Mutations in a nanobody designed against an Amaricoccus BLUF domain protein

The target is a protein from Amaricoccus containing a BLUF domain, a fold known for sensing blue light.

Target sequence: MVVWRPEASLIQLVFTCGGGQNLTPDALQVLVDDLGRANARAKLTGLLLRQGDSFYGVLEGSERRMLARVESMISDPRLGGVRVLKEEAIAQRRFGNWSFGALPAVHQASNAAEDFIIRLAQRKR

Starting nanobody: DVQLQESGGGLVQAGGSLRLSCAASGSISALWIVGWWRQAPGKEREFVARITRDGRIGLADSVKGRFTISIDSAENTLALQMNRLKPEDTAVYYCFAFRGITYWGQGTQVTVSS

Folding the sequences together gives this model.
């Protein structure tokens, strides 16, 4: 079903960050749940992929909500070194919700991982 | 790459005022987030104030009503006006910016004496 509502200015952000050292599986789950709730409250869609101590992510939404969310991520001690790989104005969202997963093994070299998340973010979904 | 340089720190008596400035190498209004953090002796660095690119301001509870953050686009500087200073405000104050990654200035000392 196609919704005919003009979107306000939307941006897509592709980024990496650290996931903090020594996260136990339980601490990781808490972090992922917290990120998911924060993104939902901010009406942000996208995904987050984990490889070791690194995260690779896509977020989409209004600039106002994105700025607030980026500020909170930078301030979160469980996340390290937020670095934006790409910022793009978009006409419509490419992700229907927000999800979390593992980076596929074939893309786990550092340069390949960044390339992969950038290409994934560009695909229409 | 963004370079940040703080100025305006110094020694002031409790109840007094200081104005800190931070000069940026690129257009400050294009940065996603700009602001100030501080670090008191023996403490972790703590948030003080910030402005996002859309103009929204956030202040730490401990400084609300006393500190004002602003951008001077003509001078390309970020400012922190600090009024009714307390000894607890004694710290090194760091200018901070986010544009793709986080950038820090080198810090300026503010000392508030009783």
């Amino acid at each position: 079903m196609v919704v005919w509502r003009p979107e306000a200015s939307l941006i897509q952000l592709v980024f990496t960050c650290g996931g903090g050292q020594n996260l136990t599986p339980d601490a990781l789950q808490v972090l992922v749940d917290d990120l998911g709730r924060a993104n939902a409250r901010a009406k942000l869609t996208g995904l987050l992929l984990r490889q070791g101590d690194s995260f690779y992510g896509v977020l989409e939404g209004s600039e106002r909500r994105m700025l607030a969310r980026v500020e909170s991520m930078i301030s979160d001690p469980r996340l390290g070194g937020v670095r934006v790989l790409k910022e793009e104005a978009i006409a419509q969202r490419r992700f229907g919700n927000w999800s979390f997963g593992a980076l596929p093994a074939v893309h786990q070299a550092s340069n390949a991982a960044e390339d992969f998340i950038i290409r994934l973010a560009q695909r229409k979904r | 790459d963004v370079q940040l340089q703080e100025s305006g720190g110094g020694l002031v008596q409790a109840g007094g005022s200081l104005r800190l400035s931070c000069a940026a190498s690129g257009s400050i209004s294009a940065l996603w987030i700009v602001g100030w953090w501080r670090q008191a002796p023996g403490k972790e660095r703590e948030f003080v104030a910030r402005i996002t690119r859309d103009g929204r301001i956030g202040l730490a509870d401990s400084v609300k009503g006393r500190f004002t953050i602003s951008i001077d686009s003509a001078e390309n500087t970020l400012a922190l006006q600090m009024n009714r200073l307390k000894p607890e405000d004694t710290a090194v104050y760091y200018c901070f910016a986010f544009r793709g990654i986080t950038y820090w200035g080198q810090g300026t000392q503010v000392t508030v004496s009783s």

The site on the target combines helical residues (Glu63, Arg64, Leu67, Ala68, Val70, Glu71, Ile74), strand residues (Ile11, Leu13, Arg83, Val84, Glu87) and the loop residue Val82. Numbering is sequential along each chain and follows no antibody scheme. All structures and changes in binding described here are predictions, not measurements. Mutations are always in the nanobody, and each mutant is made from and compared with the best design so far, initially the starting sequence.

1. Changing tryptophan 32 to methionine and arginine 53 to valine makes the design rank far worse, with no reliable complex predicted. Trp32, in CDR1, lies against the target's Ile11, Leu13, Met66, Leu67, Val70 and Glu87 and hydrogen bonds to Glu87. Arg53, in CDR2, forms a salt bridge with target Glu63. Removing either the ring or the charge could be responsible.

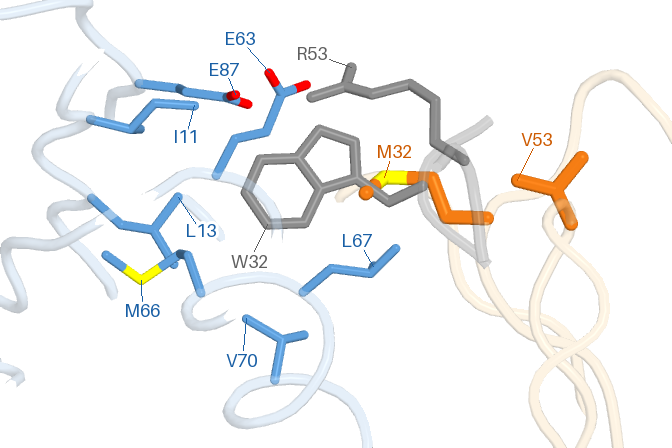
Tryptophan 32 to methionine and arginine 53 to valine near target Glu63, Leu67 and Glu87, with old side chains gray, new ones orange and target residues blue. Dashes in these pictures mark polar contacts in a single prediction; a bond that most other predictions lack is treated as absent in the text.

2. With tryptophan 32 to arginine alone, the mutant ranks far worse and its placement is uncertain. Although arginine could pair with target Glu87, the surrounding patch is mostly hydrophobic and probably suits a charged group poorly.

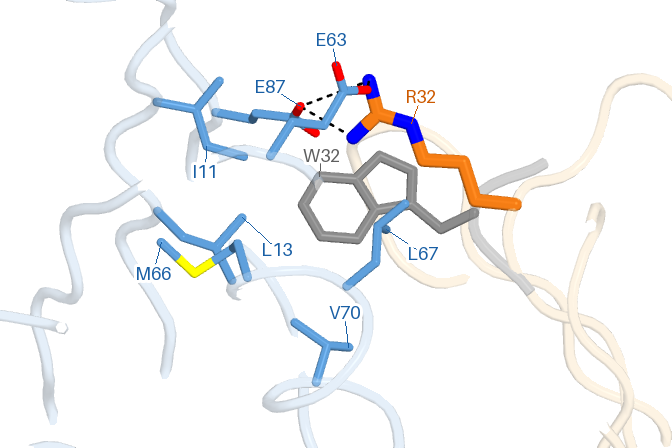
Tryptophan 32 to arginine, with target Ile11, Leu13, Leu67, Val70 and Glu87.

3. Aspartate 54 to tryptophan with arginine 56 to lysine ranks far worse, and no dependable binding mode emerges. In the unmutated CDR2, Asp54 touches target Leu67 and Arg56 rests against the like-charged target Arg64. Lysine keeps that positive charge while tryptophan removes a nearby negative one and adds bulk, but their effects cannot be separated.

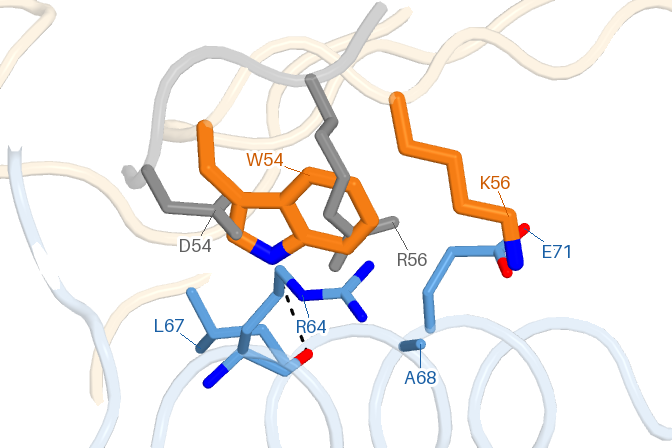
Aspartate 54 to tryptophan and arginine 56 to lysine, with target Arg64, Leu67, Ala68 and Glu71.

4. Phenylalanine 96 to tyrosine and glycine 100 to tyrosine, both in CDR3, together rank better. Tyr100 keeps glycine's backbone hydrogen bond to target Val84 and now also packs against that residue, while the nanobody's Arg99 gains a salt bridge to target Glu87. Position 96 only grazes target Ile74, before and after. The added packing plausibly helps, though neither mutation is isolated. Both are carried forward.

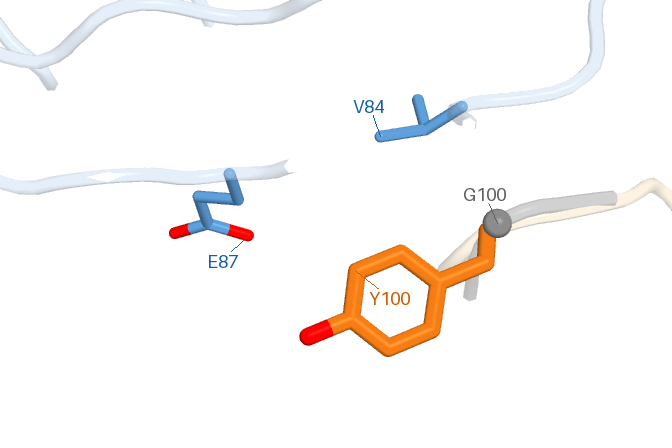
Glycine 100 to tyrosine, with target Val84 and Glu87.

5. The mutant combining arginine 50 to lysine and tyrosine 96 to phenylalanine ranks far worse. Lys50, in CDR2, preserves the packing and salt bridge with target Glu71, and Phe96 loses only a marginal touch on target Ile74. These contacts do not explain so large a drop.

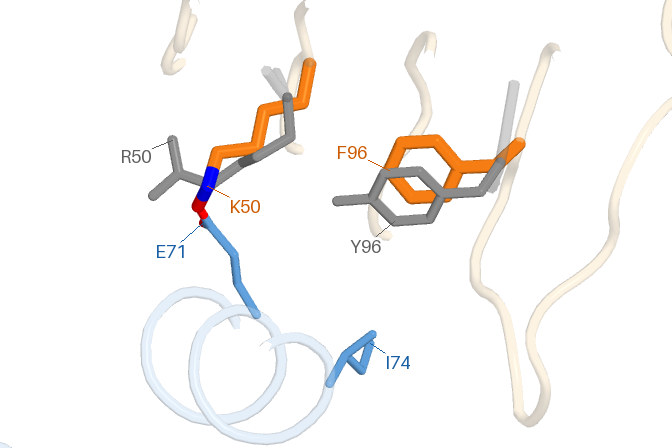
Arginine 50 to lysine and tyrosine 96 to phenylalanine, with target Glu71 and Ile74.

6. Mutating isoleucine 101 to tryptophan gives a design that ranks worse. Both side chains lie against target Arg83 from CDR3, so the larger ring finds no new partner and may simply be harder to accommodate.

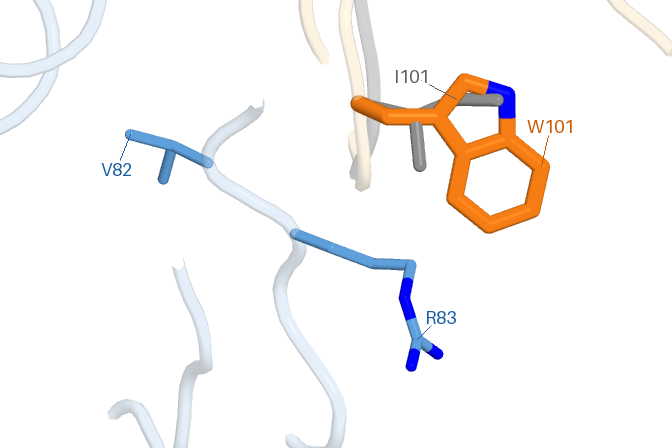
Isoleucine 101 to tryptophan, with target Val82 and Arg83.

7. Tryptophan 32 to arginine, now paired with threonine 52 to serine, ranks far worse and cannot be placed with confidence. Serine lacks the methyl group of Thr52, which contacts target Leu67 and Glu71 from CDR2. Arg32 was damaging by itself in mutant 2, so little can be concluded about serine.

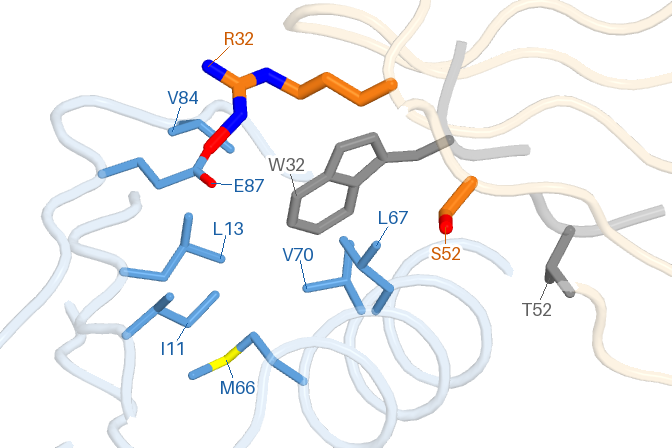
Tryptophan 32 to arginine and threonine 52 to serine, with target Leu13, Leu67, Val70 and Glu87.

8. After tryptophan 32 to phenylalanine and arginine 56 to serine, the design ranks far worse and has no well-defined pose. Phenylalanine offers the target's hydrophobic patch a smaller ring with no hydrogen bond donor. Serine removes the like charge beside target Arg64, but any benefit from that is not apparent in this pair.

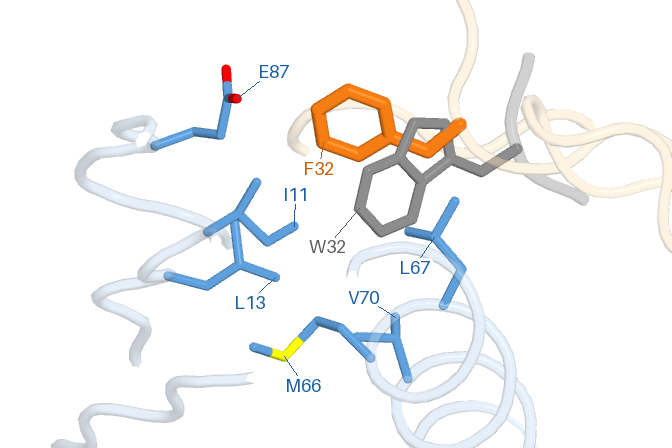
Tryptophan 32 to phenylalanine, with target Ile11, Leu13, Met66, Leu67, Val70 and Glu87.

9. Isoleucine 101 to leucine ranks about the same, and isoleucine is retained. Leucine makes the same contact with target Arg83, suggesting that either medium-sized aliphatic side chain will serve.

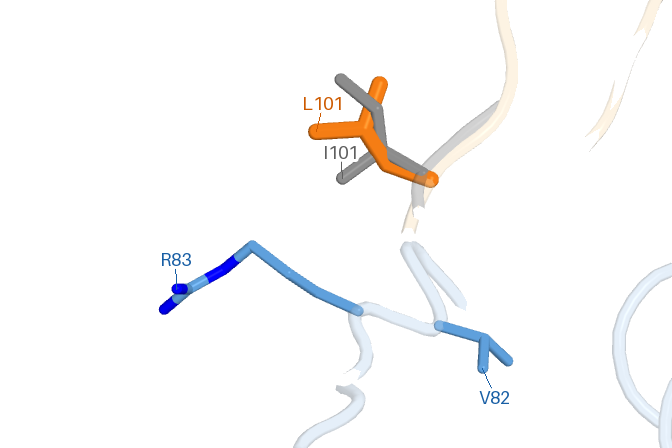
Isoleucine 101 to leucine, with target Val82 and Arg83.

10. Introducing tryptophan 32 to tyrosine together with arginine 53 to lysine leaves the design ranking far worse, without a trustworthy complex. Trp32 covers the target's hydrophobic patch and Arg53 pairs with target Glu63. The replacements keep an aromatic ring and a positive charge, but alter their reach and hydrogen bonding geometry, and either could be the cause.

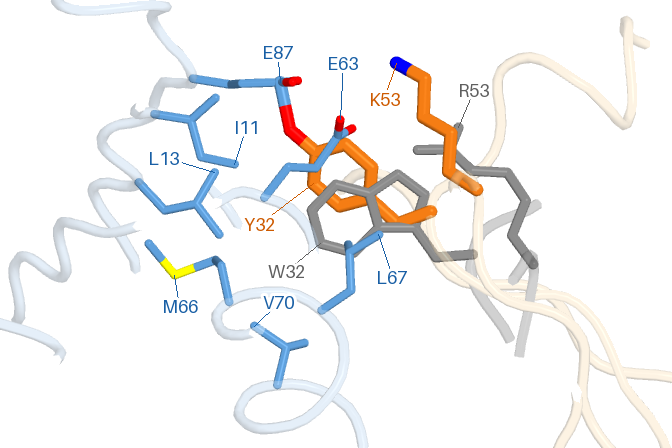
Tryptophan 32 to tyrosine and arginine 53 to lysine, with target Leu13, Glu63, Leu67 and Glu87.

11. The pairing of aspartate 54 to tryptophan and phenylalanine 98 to tyrosine ranks far worse, and the model settles on no clear arrangement. In the best design so far, Asp54 forms a salt bridge with target Arg64, which tryptophan cannot make. Phe98, in CDR3, sits among the target's Val70, Ile74, Val82 and Val84, where a hydroxyl may be unwelcome. Asp54 is also replaced in mutant 3, but never alone.

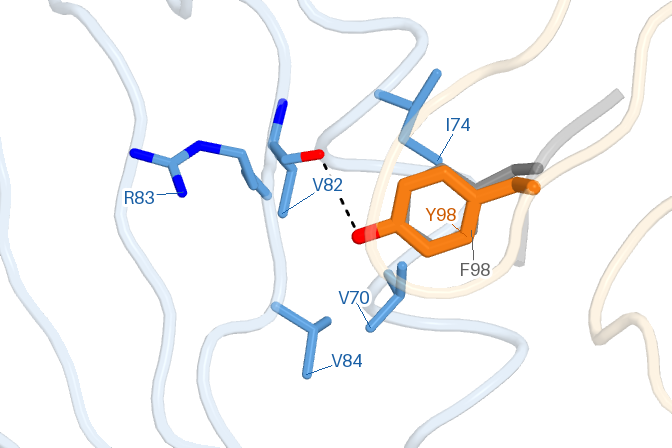
Phenylalanine 98 to tyrosine, with target Val70, Ile74, Val82, Arg83 and Val84.

12. Arginine 50 to phenylalanine plus tyrosine 100 to leucine ranks far worse, with no convincing placement on the target. Phenylalanine cannot replace the salt bridge to target Glu71, whereas leucine could in principle keep the backbone bond to target Val84. The lost charge is therefore a plausible, unproven cause.

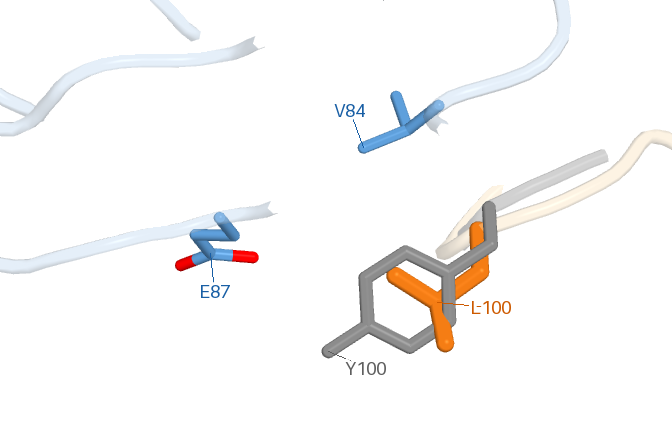
Tyrosine 100 to leucine, laid onto the earlier design's pose, with target Val84 and Glu87.

13. When the only mutation is isoleucine 33 to leucine, the design ranks worse. Ile33, in CDR1, touches the target's Val70, Glu71 and Ile74, while leucine reaches only Glu71. The two are isomers, so the branching of isoleucine probably fits this helix face more closely.

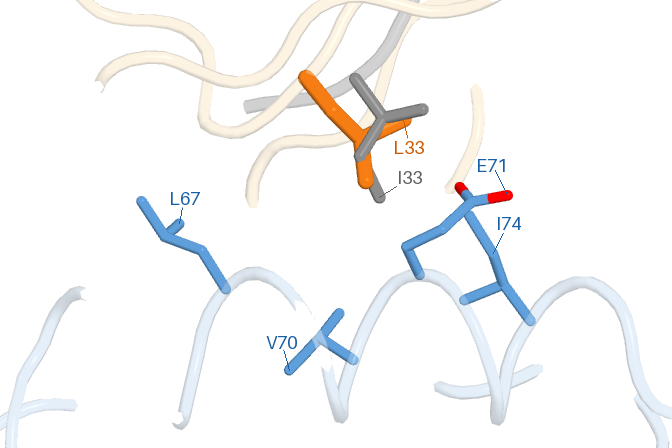
Isoleucine 33 to leucine, with target Leu67, Val70, Glu71 and Ile74.

14. Combining tryptophan 32 to tyrosine with tyrosine 96 to lysine yields a mutant that ranks better. Tyr32 gives up target Ile11 and Met66 but keeps Leu13, Leu67 and Val70, and makes a hydrogen bond to Glu87 that Trp32 lacks in the preceding best design. The nanobody's Arg53 gains packing on target Leu67 and a salt bridge to Glu87, while its Arg99 loses that bridge and its Ile33 leaves target Val70. Lys96, like tyrosine, scarcely reaches target Ile74. Both mutations are carried forward.

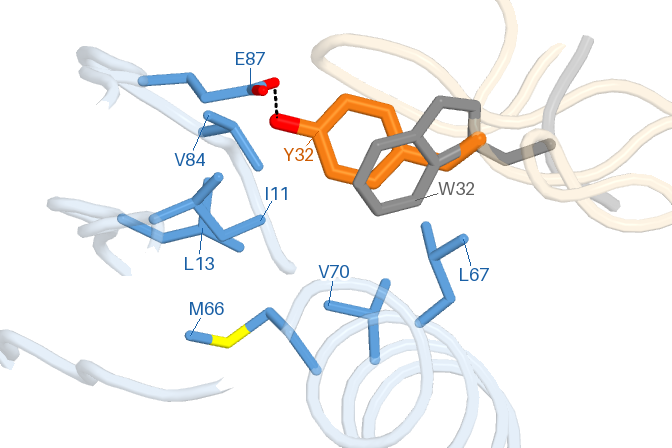
Tryptophan 32 to tyrosine, with target Ile11, Leu13, Met66, Leu67, Val70 and Glu87.

15. Reverting tyrosine 32 to tryptophan ranks worse. Tryptophan regains target Ile11 and Met66 and still hydrogen bonds to Glu87, but the nanobody's Arg53 no longer packs on target Leu67. With Lys96 present, the smaller ring may leave Arg53 room to settle against the helix.

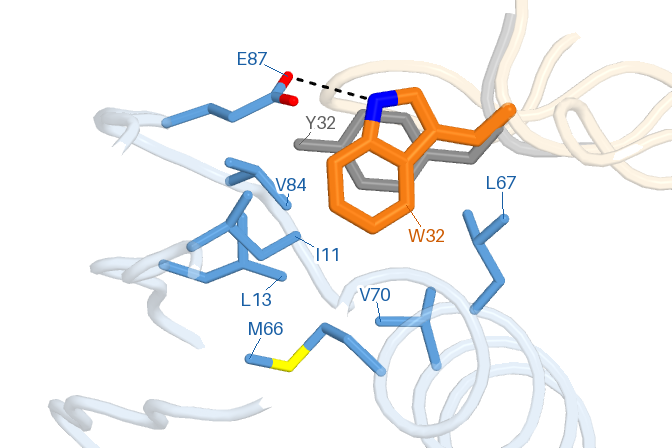
Tyrosine 32 to tryptophan, with target Ile11, Leu13, Met66, Leu67, Val70 and Glu87.

16. The other reversion, lysine 96 to tyrosine, ranks far worse. Either residue only brushes target Ile74, so direct contacts do not account for the effect. Elsewhere, Tyr32 gains packing on target Glu87 and Arg53 loses target Leu67, which suggests an indirect influence on how the loops sit. Tyr32 thus appears to depend on Lys96, and the result of mutant 10 cannot be assigned to Lys53 alone.

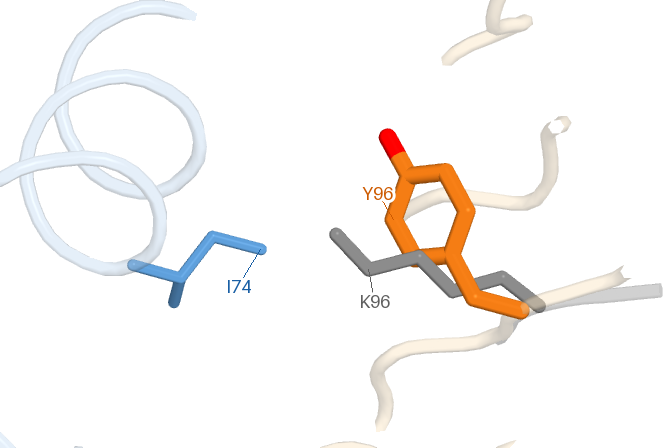
Lysine 96 to tyrosine, with target Ile74.

17. With threonine 52 to leucine, the design ranks better. Both residues make only glancing contact with target Leu67 and Glu71, but the nanobody's Asp54 now regains its salt bridge to target Arg64. Leucine may act by adjusting the position of CDR2, and it is carried forward.

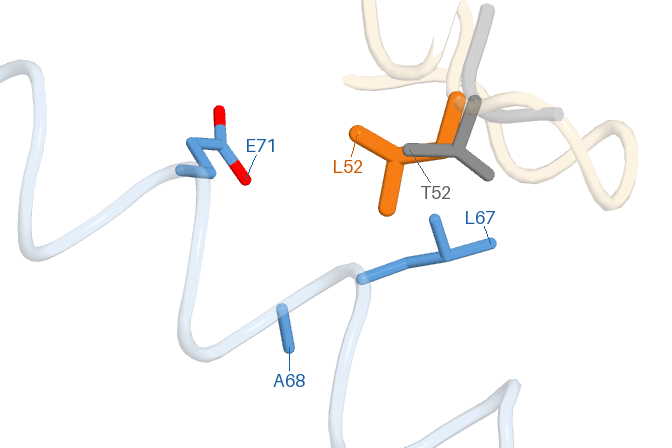
Threonine 52 to leucine, with target Leu67, Ala68 and Glu71.

Mutant 17 is the best design overall. It differs from the start by Tyr32, Leu52, Lys96 and Tyr100, ranks far better, and has a confidently predicted interface.

Final nanobody: DVQLQESGGGLVQAGGSLRLSCAASGSISALYIVGWWRQAPGKEREFVARILRDGRIGLADSVKGRFTISIDSAENTLALQMNRLKPEDTAVYYCKAFRYITYWGQGTQVTVSS

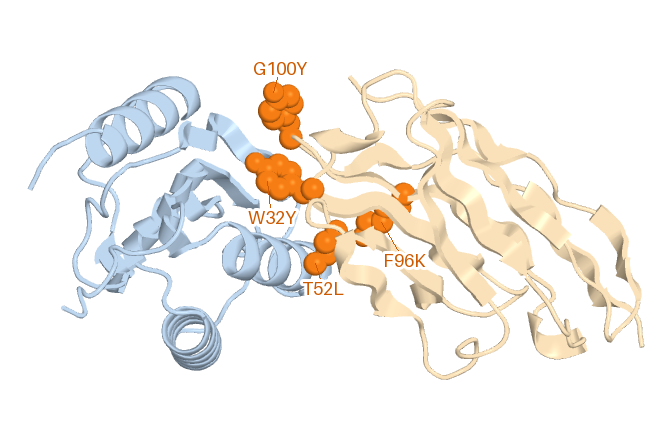
The final complex, with the target pale blue, the nanobody pale orange and the side chains that differ from the start as orange spheres.

The predictions favor a binder that covers the target's hydrophobic patches with aromatic rings and meets the surrounding charges with opposite ones. Position 32 is best served by tyrosine, packing on target Leu13 and Leu67 and hydrogen bonding to Glu87, provided lysine occupies position 96. Phe98 fills the patch formed by target Val70, Ile74, Val82 and Val84, and Tyr100 adds packing to a backbone hydrogen bond with Val84. Isoleucine is preferred at 33, isoleucine or leucine at 101, and leucine over threonine at 52.

In the favored charge pattern, the binder's Arg50 pairs with target Glu71, its Arg53 with Glu63 and Glu87, and its Asp54 with Arg64. Its Arg56 hydrogen bonds to the backbone of target Arg64 despite their like charges. Every mutant altering one of these four binder residues ranks far worse, although each carries a second mutation. The clearest things to avoid in the predictions are arginine at 32, leucine at 33, tryptophan at 101, and Tyr96 combined with Tyr32.